A single tryptophan sits on a strand of the target, a MoaD/ThiS family protein from Myxococcia, in the middle of the site covered by an antibody Fv. All structures and binding effects here come from computation, so however reasonable they look, they remain predictions.

Target: MAVFVVPPALEAELGQDVVRSDAPDVASLLAEVRLRLSVERQALLERGALLVNGRSIHRLRGLDTPLAPEDQVWLVFPAAGG

Starting Fv: VH: QVQLQESGPGLVKPSETLSLTCTVSGGSISSDFGYWGWIRQPPGKGLEWIGSIYYLGSTYYNPSLKSRVTISVDTSKNQFSLKMNSMTAADTAVYYCAREGQGAADGDYYGYPFNFDYWGQGTLVTVSS VL: QSALTQPPSVSGAPGQRVAISCTGSSATIGPGNGVHWYQQLPRTAPKLLIYGNNQRPSGVPDRFSGSQSGTSASLVITGLQPEDEADYFCQSNTNFGKIAVFGTGTKVTVL

Predicted complex (target, then binder):
């Protein structure tokens, strides 16, 4: 199973530190996660950048990036000014 | 710009509890994008992460300190706090609060989160009889 | 508790190149674990110098660079300047980012 590493902002709603999934690609994983979130928290999925094993999906196949077992998908956010 | 300021006693007796507060200004502690952390440095030695808190209350602690550390947040005061019980001479250190985030002061960049991009000035806590 | 291992000190003359290693394990450095670097001038708080293995925050000179390979990371200072005399710490995370781990620290001396 691939692993979605849950960012702090989503932990309370997902109830988990990580989400393990058989999703075949990044898009499918995000769709699964999105269904478990409030509308407010769903917006964070669009504001963040996605990494697979430390690489931005923009350097891979974007949302179509395939996921292998034990791949780590991270949602990270740019620094916000004050 | 975000600024952090530590406050609390500089002297603690052995076996007593340390209580420190970090006041955040120039930004909100209720940011969705970061943790707020405590790091310490014994004089002349290296840095040791103590723990971090997300403003909704999720906490993570250094396993070696977990049994005697509590970190809490008070969003109404824009503050987070450290309590460490059973202090000994080995706990003498400069204590820093910091923002654990993903950015630099003037940049837009990407990478794994949990770097410490803003630090307080630090406060020396001496444990002595 | 495991720390990331760094040499205790390195030195160089002005204009020279110095490198600081940061040695971890598969649990602390590798795919899924970025390495960050901090500069600590005497009697000051640490300052973020490099994040995400090789990214420089705005205002950090390009003579500072970072890299990661295997379970190790490296900070390189080219064109060493007297103001670069400081302590340098690496940092990574374990347990999916939940546990921060600092390196043992390296004192850079400018001769």
């Amino acid at each position: 199973m691939a692993v979605f590493v849950v960012p702090p902002a989503l932990e309370a709603e997902l109830g988990q530190d990580v989400v393990r999934s058989d999703a075949p690609d990044v898009a499918s994983l995000l769709a699964e996660v999105r269904l478990r979130l409030s509308v407010e928290r769903q917006a964070l999925l669009e504001r963040g950048a996605l990494l697979v094993n430390g690489r931005s999906i923009h350097r891979l196949r974007g949302l179509d990036t395939p996921l292998a077992p034990e791949d780590q998908v991270w949602l990270v956010f740019p620094a916000a000014g004050g | 710009q975000v600024q952090l300021q530590e406050s609390g006693p500089g002297l603690v007796k052995p076996s007593e509890t340390l209580s420190l507060t970090c006041t955040v200004s120039g930004g909100s502690i209720s940011s969705d994008f970061g943790y707020w952390g405590w790091i310490r440095q014994p004089p002349g030695k290296g840095l040791e992460w103590i723990g971090s808190i997300y403003y909704l209350g999720s906490t993570y602690y250094n396993p070696s300190l977990k049994s005697r550390v509590t970190i809490s947040v008070d969003t109404s005061k824009n503050q987070f706090s450290l309590k460490m019980n059973s202090m000994t001479a080995a706990d003498t250190a400069v204590y820093y609060c910091a923002r654990e985030g993903q950015g630099a002061a003037d940049g837009d960049y990407y990478g794994y989160p949990f770097n410490f991009d803003y630090w307080g000035q630090g406060t020396l806590v001496t444990v002595s009889s | 508790q495991s720390a990331l291992t760094q040499p205790p000190s390195v030195s160089g003359a002005p204009g020279q190149r110095v490198a600081i290693s940061c040695t971890g394990s598969s649990a602390t450095i590798g795919p899924g674990n970025g390495v960050h670097w901090y500069q600590q001038l005497p009697r000051t708080a640490p300052k973020l110098l490099i994040y995400g293995n090789n990214q420089r925050p705005s205002g950090v000179p390009d003579r500072f660079s970072g890299s990661q390979s295997g379970t190790s990371a490296s900070l390189v200072i080219t064109g060493l300047q007297p103001e670069d005399e400081a302590d340098y710490f690496c940092q990574s995370n374990t347990n999916f980012g939940k546990i921060a781990v600092f390196g043992t620290g390296t004192k850079v001396t400018v001769l």

H: and L: mark the antibody's heavy and light chains, each numbered sequentially; unprefixed residues are the target's. Each design edits the reference, the best design so far, and is compared with it.

Initially, H:Tyr112, H:Pro113 and H:Phe114 gather around the tryptophan, Trp74. H:Phe33 rests against Leu44, Arg47 and Phe77, L:Phe96 covers a valine-rich patch, and several polar side chains engage Glu11.

What does H:p.Gln102Asp/L:p.Gly32Leu, in CDR-H3 and CDR-L1, do?

Result: Predicted affinity is lower, and the starting Fv remains the reference. H:Gln102 lay against Phe77, while L:Gly32 grazed Asn53, Gln72 and Trp74. A charge beside an aromatic ring or a leucine among amides could be unfavorable, but the new pose is too uncertain to say.

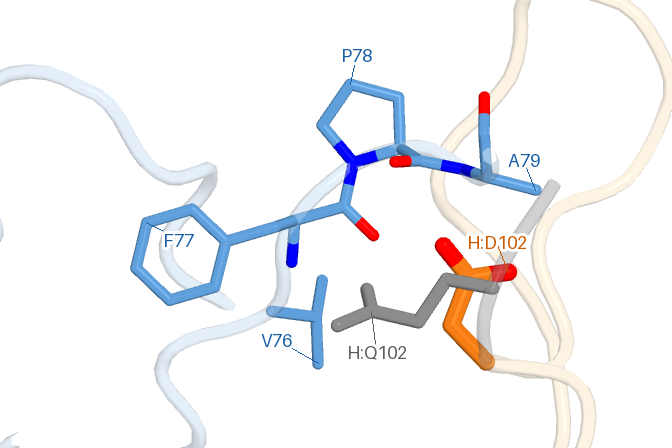
H:p.Gln102Asp near Val76 and Phe77, with the old side chain gray, the new one orange and target residues blue. Here and below, any dashes link polar atoms that lie close in one sampled model; the text follows the consensus of the predictions, so the two can differ.

How does H:p.Phe33Ile/H:p.Ser58Ile/H:p.Tyr110Met/H:p.Phe114Pro fare?

Result: Predicted affinity is about unchanged, so the reference stands. H:Ile33 keeps only Phe77, H:Met110 leaves Ala49, and H:Pro114 gives up Trp74. H:Ile58 trades a hydrogen bond to Glu11 for packing against it and Pro8. Elsewhere, H:Asp32 gains a salt bridge with Arg47 while L:Lys98 loses its bridge with Glu11. Gains and losses may cancel.

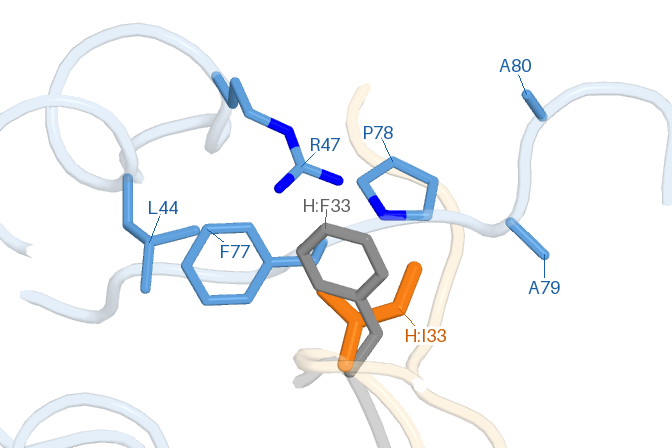
H:p.Phe33Ile with Leu44, Arg47 and Phe77.

What follows from L:p.Gly32Asn alone?

Result: Predicted affinity is much higher, and this design becomes the reference. Where glycine hardly reached the target, L:Asn32 hydrogen-bonds to Asn53 and nestles against it and Gln72. A small amide can both donate and accept hydrogen bonds, which probably suits this polar spot beside Trp74.

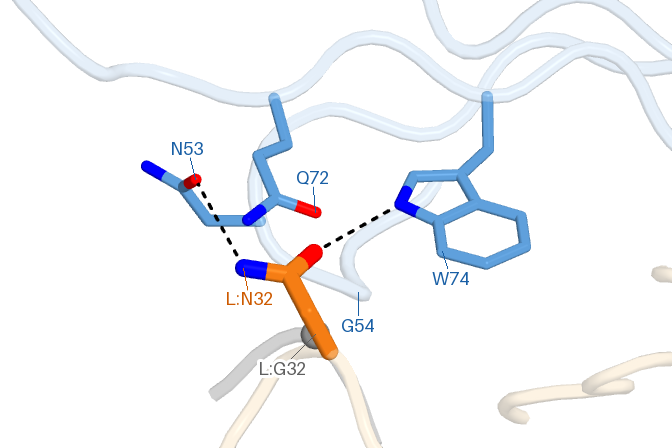
L:p.Gly32Asn with Asn53, Gln72 and Trp74.

What about H:p.Asp108Tyr/L:p.Phe96Glu, in the two CDR3 loops?

Result: This design has much lower predicted affinity and is discarded. H:Asp108 formed a salt bridge with Arg59, and L:Phe96 covered Val3, Val5, Val18 and Gln72. No reliable pose emerges. Burying a carboxylate against valines would plausibly be costly, though either edit could contribute.

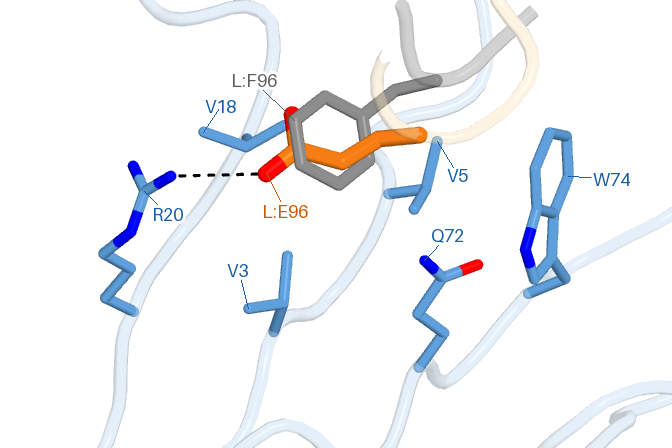
L:p.Phe96Glu with Val3, Val5, Val18 and Gln72.

How does H:p.Tyr35Asp/H:p.Tyr110Leu compare?

Result: Predicted affinity comes out lower, and neither edit is kept. H:Leu110 settles on Ala49 and Leu51, where the tyrosine only brushed Gly54 and Arg55, and other heavy-chain residues gain contacts with the target's tail. H:Asp35 still meets Pro8. An acid may partner proline less well than an aromatic ring does, but the contacts alone do not explain the decline.

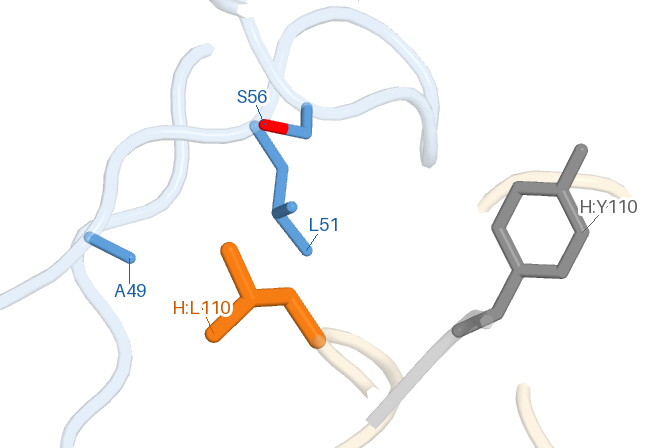
H:p.Tyr110Leu near Ala49 and Leu51, with the old binder overlaid on the new pose.

What is the effect of H:p.Asp108Gln/L:p.Lys98Arg?

Result: Higher predicted affinity makes this the new reference. L:Arg98, in CDR-L3, preserves lysine's salt bridge with Glu11 and contact with Asp17, and adds a hydrogen bond to the Val6 backbone. Its branched guanidinium can serve several acceptors at once, a possible source of the gain. H:Gln108 has no lasting target contact, so the Arg59 bridge appears dispensable. H:Phe33 also slips off Arg47.

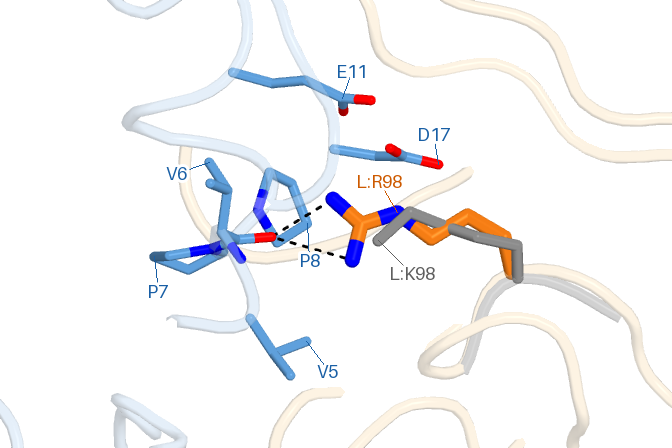
L:p.Lys98Arg with Val6, Glu11 and Asp17.

Where does H:p.Tyr112Gly/L:p.Phe96Thr lead?

Result: Predicted affinity is far lower, leaving the reference in place. The edits remove one ring from Gly54 and another from the valine patch, and the complex cannot be modelled with confidence. Both replacements of L:Phe96 accompany large losses, suggesting that its hydrophobic bulk matters, although neither is tested alone.

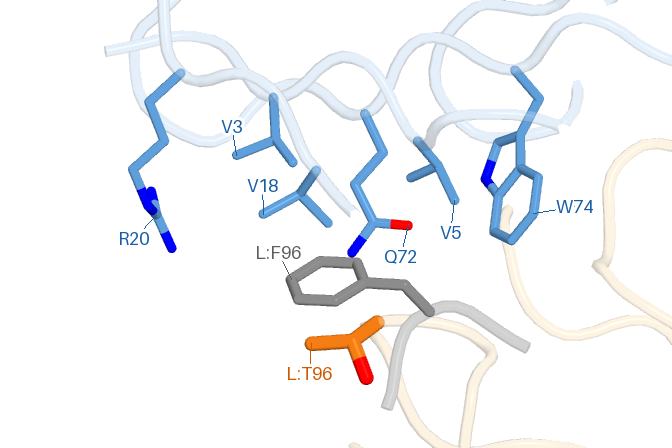
L:p.Phe96Thr with Val3, Val5 and Val18.

What happens with H:p.Phe33Asn/H:p.Gly103Ser, in CDR-H1 and CDR-H3?

Result: The pair is dropped, since predicted affinity is lower. H:Phe33 leaned on Leu44 and Phe77, whereas H:Asn33 merely skims Phe77 and Pro78. H:Ser103 makes only glancing contact near Ala79, as glycine did. The lost nonpolar packing is the likelier cause.

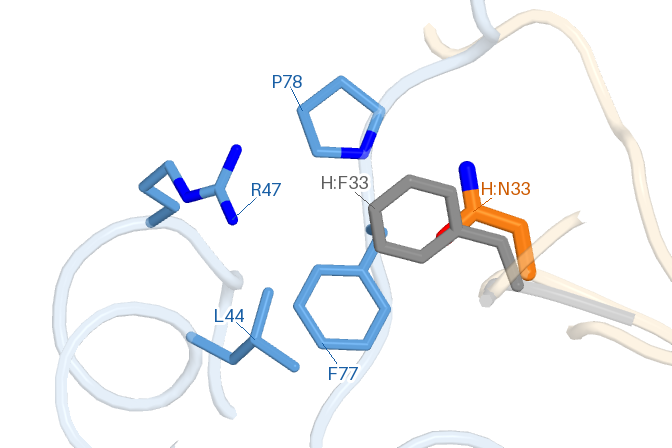
H:p.Phe33Asn with Leu44, Phe77 and Pro78.

And H:p.Gly26Asp/L:p.Gly97Ala, which replaces two glycines?

Result: Predicted affinity is lower, and both glycines stay. H:26 has no persistent target contact in either form. L:Ala97 presses on Trp74, which glycine only grazed, and H:Phe33 regains Arg47. However, H:Phe114 loses Trp74, and the hydrogen bonds from H:Tyr35 to Glu11 and L:Asn32 to Asn53 disappear. Even a methyl group may displace its neighbors here.

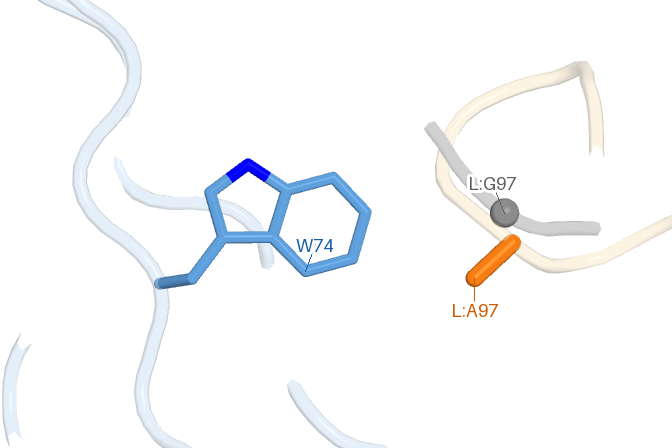
L:p.Gly97Ala beside Trp74.

What does H:p.Asp32Glu/H:p.Tyr112Trp/H:p.Phe114Tyr/H:p.Asp117Phe bring?

Result: Predicted affinity is higher, and all four edits enter the reference. H:Glu32 pairs with Arg47, whereas aspartate paired with Arg41 and touched Ala9. H:Trp112 spans Leu51, Gly54 and Trp74, where tyrosine met only Gly54. H:Tyr114 keeps Trp74 but not Pro8, and H:Phe117 lies on Ala80, whereas aspartate scarcely reached Ala79. H:Gln102 also gains a hydrogen bond to the Phe77 backbone. Broader nonpolar coverage may help, but no edit can be credited separately.

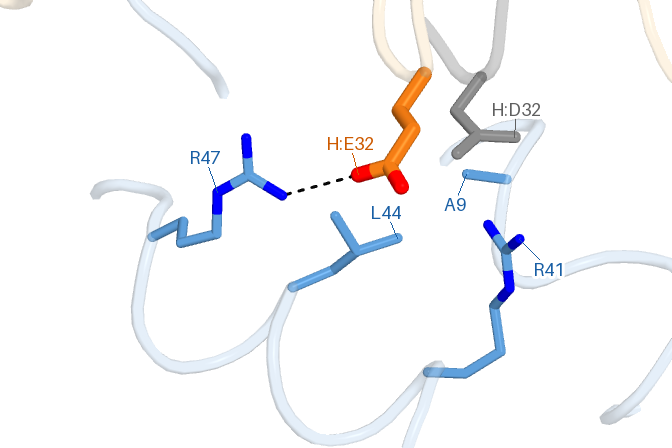
H:p.Asp32Glu with Arg41 and Arg47.

How does the single edit L:p.Gly97Phe perform?

Result: Much lower predicted affinity rules it out. The ring contacts Val5, Pro8 and Trp74, and L:Phe96 picks up Val3, so the contacts themselves do not account for the loss. Taken with the alanine design, this suggests that the loop needs glycine's small size or backbone freedom.

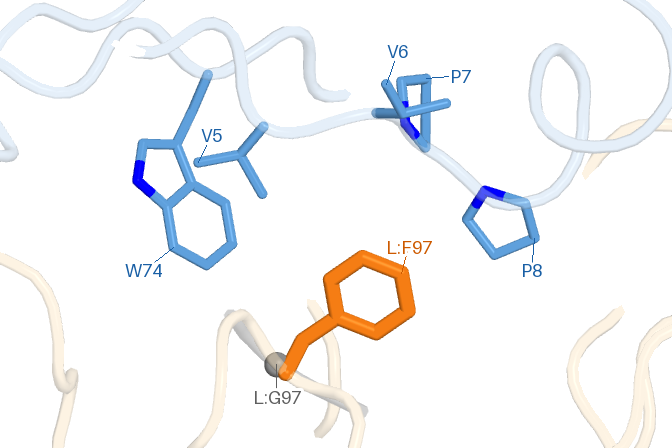
L:p.Gly97Phe with Val5, Pro8 and Trp74.

What comes of H:p.Phe33Val/H:p.Tyr118Gln?

Result: The reference holds, as predicted affinity is lower. H:Val33 retains Phe77 but falls short of Leu44 and Arg47, and H:Gln118 abandons tyrosine's contact with Ala80. H:Tyr110 also loses Phe77, and H:Trp112 loses Leu51. Reduced packing is a reasonable explanation, though the earlier design with H:Ile33 shows that a smaller residue there need not bring a net loss.

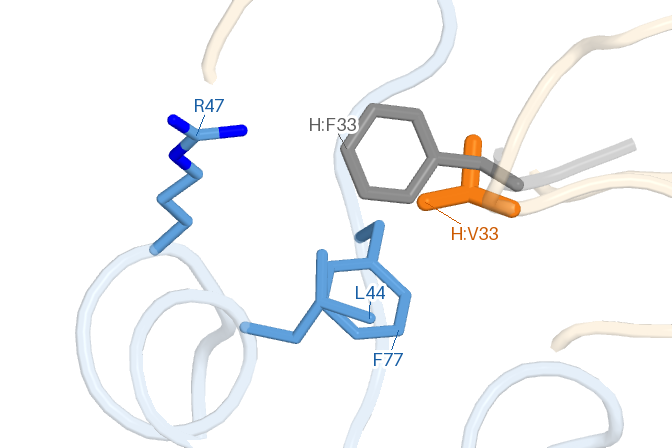
H:p.Phe33Val with Leu44, Arg47 and Phe77.

What does H:p.Phe117Ile/L:p.Asn32Tyr change?

Result: Predicted affinity ends up far lower, and the edits are set aside. L:Tyr32 still touches Asn53 and Gln72 but lacks asparagine's hydrogen bonds to Asn53 and Trp74. H:Ile117 leaves Ala80 and just brushes Ala79. H:Gln102 loses its bond to the Phe77 backbone, and H:Tyr110 comes off Val76 and Phe77. Two separate parts of the interface seem to loosen.

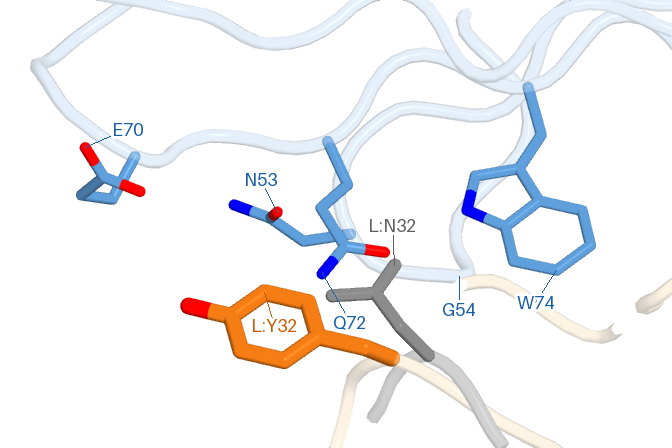
L:p.Asn32Tyr with Asn53, Gln72 and Trp74.

How does H:p.Tyr35Leu/H:p.Tyr60His/H:p.Gln102Tyr/L:p.Asn32Thr turn out?

Result: Predicted affinity is lower, so nothing carries forward. H:Leu35 keeps Pro8, but H:His60 forfeits the hydrogen bond to Glu11, and L:Thr32 those to Asn53 and Trp74. H:Tyr102 trades Val76 for Pro7 and Pro8, and bonds to the backbone of Leu75 instead of Phe77. H:Tyr110 and H:Trp112 both shed contacts. The shorter polar side chains may be unable to reach their partners.

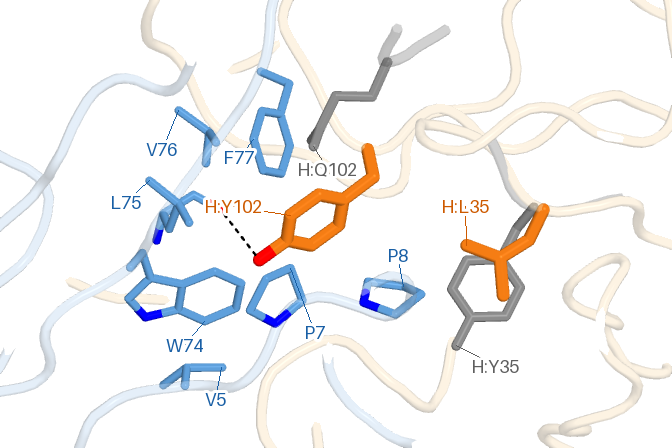
H:p.Gln102Tyr and H:p.Tyr35Leu near Pro8, Leu75 and Phe77, with the old binder overlaid on the new pose.

What is the outcome of H:p.Tyr35Gln/H:p.Gly103Trp/L:p.Asn32Ile/L:p.Arg98His?

Result: Predicted affinity is much lower, and the reference is retained. The original residues supplied packing on Pro8, a backbone hydrogen bond with Pro78, bonds to Asn53 and Trp74, and a salt bridge with Glu11. Isoleucine has no polar side-chain group and histidine is mostly uncharged, but without a trustworthy pose the loss cannot be apportioned.

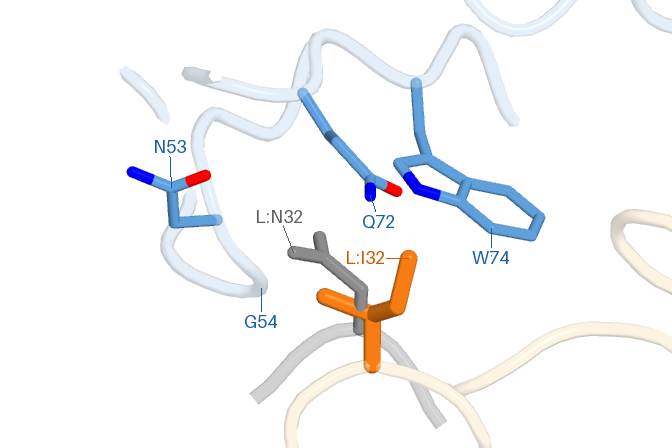
L:p.Asn32Ile with Asn53, Gln72 and Trp74.

The best design overall is therefore H:p.Asp32Glu/H:p.Asp108Gln/H:p.Tyr112Trp/H:p.Phe114Tyr/H:p.Asp117Phe/L:p.Gly32Asn/L:p.Lys98Arg. Its interface is modelled confidently, and its predicted affinity is much higher than the starting Fv's.

Final Fv: VH: QVQLQESGPGLVKPSETLSLTCTVSGGSISSEFGYWGWIRQPPGKGLEWIGSIYYLGSTYYNPSLKSRVTISVDTSKNQFSLKMNSMTAADTAVYYCAREGQGAADGQYYGWPYNFFYWGQGTLVTVSS VL: QSALTQPPSVSGAPGQRVAISCTGSSATIGPNNGVHWYQQLPRTAPKLLIYGNNQRPSGVPDRFSGSQSGTSASLVITGLQPEDEADYFCQSNTNFGRIAVFGTGTKVTVL

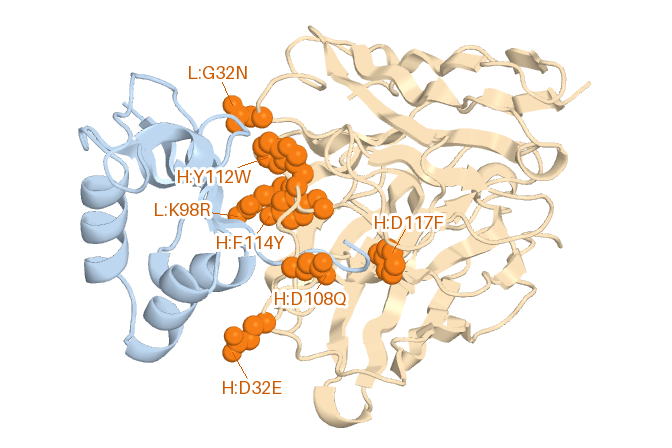
The whole final complex, with the target pale blue, the binder pale orange and side chains that differ from the start as orange spheres.

For this target, the predictions favor surrounding Trp74 with rings, here H:Trp112, H:Pro113 and H:Tyr114, and placing a small amide at L:32 to bond with Asn53 and Trp74. That asparagine is the only gain traced to a single edit. The favored design also keeps aromatic cover on the valine patch (L:Phe96), Leu44 and Phe77 (H:Phe33), Pro8 (H:Tyr35 and H:Tyr54) and Ala80 (H:Phe117 and H:Tyr118). It meets Glu11 with L:Arg98 and the hydroxyl of H:Tyr60, and Arg47 with H:Glu32, while CDR-H3 hydrogen-bonds along the backbone from Phe77 to Ala80.

The predictions argue against enlarging L:Gly97 and, less directly because those edits come in groups, against polar residues at L:96 or bulky and nonpolar ones at L:32. Added contact does not by itself raise predicted affinity, and the favored side chains are those that match the local chemistry without costing their neighbors' hydrogen bonds.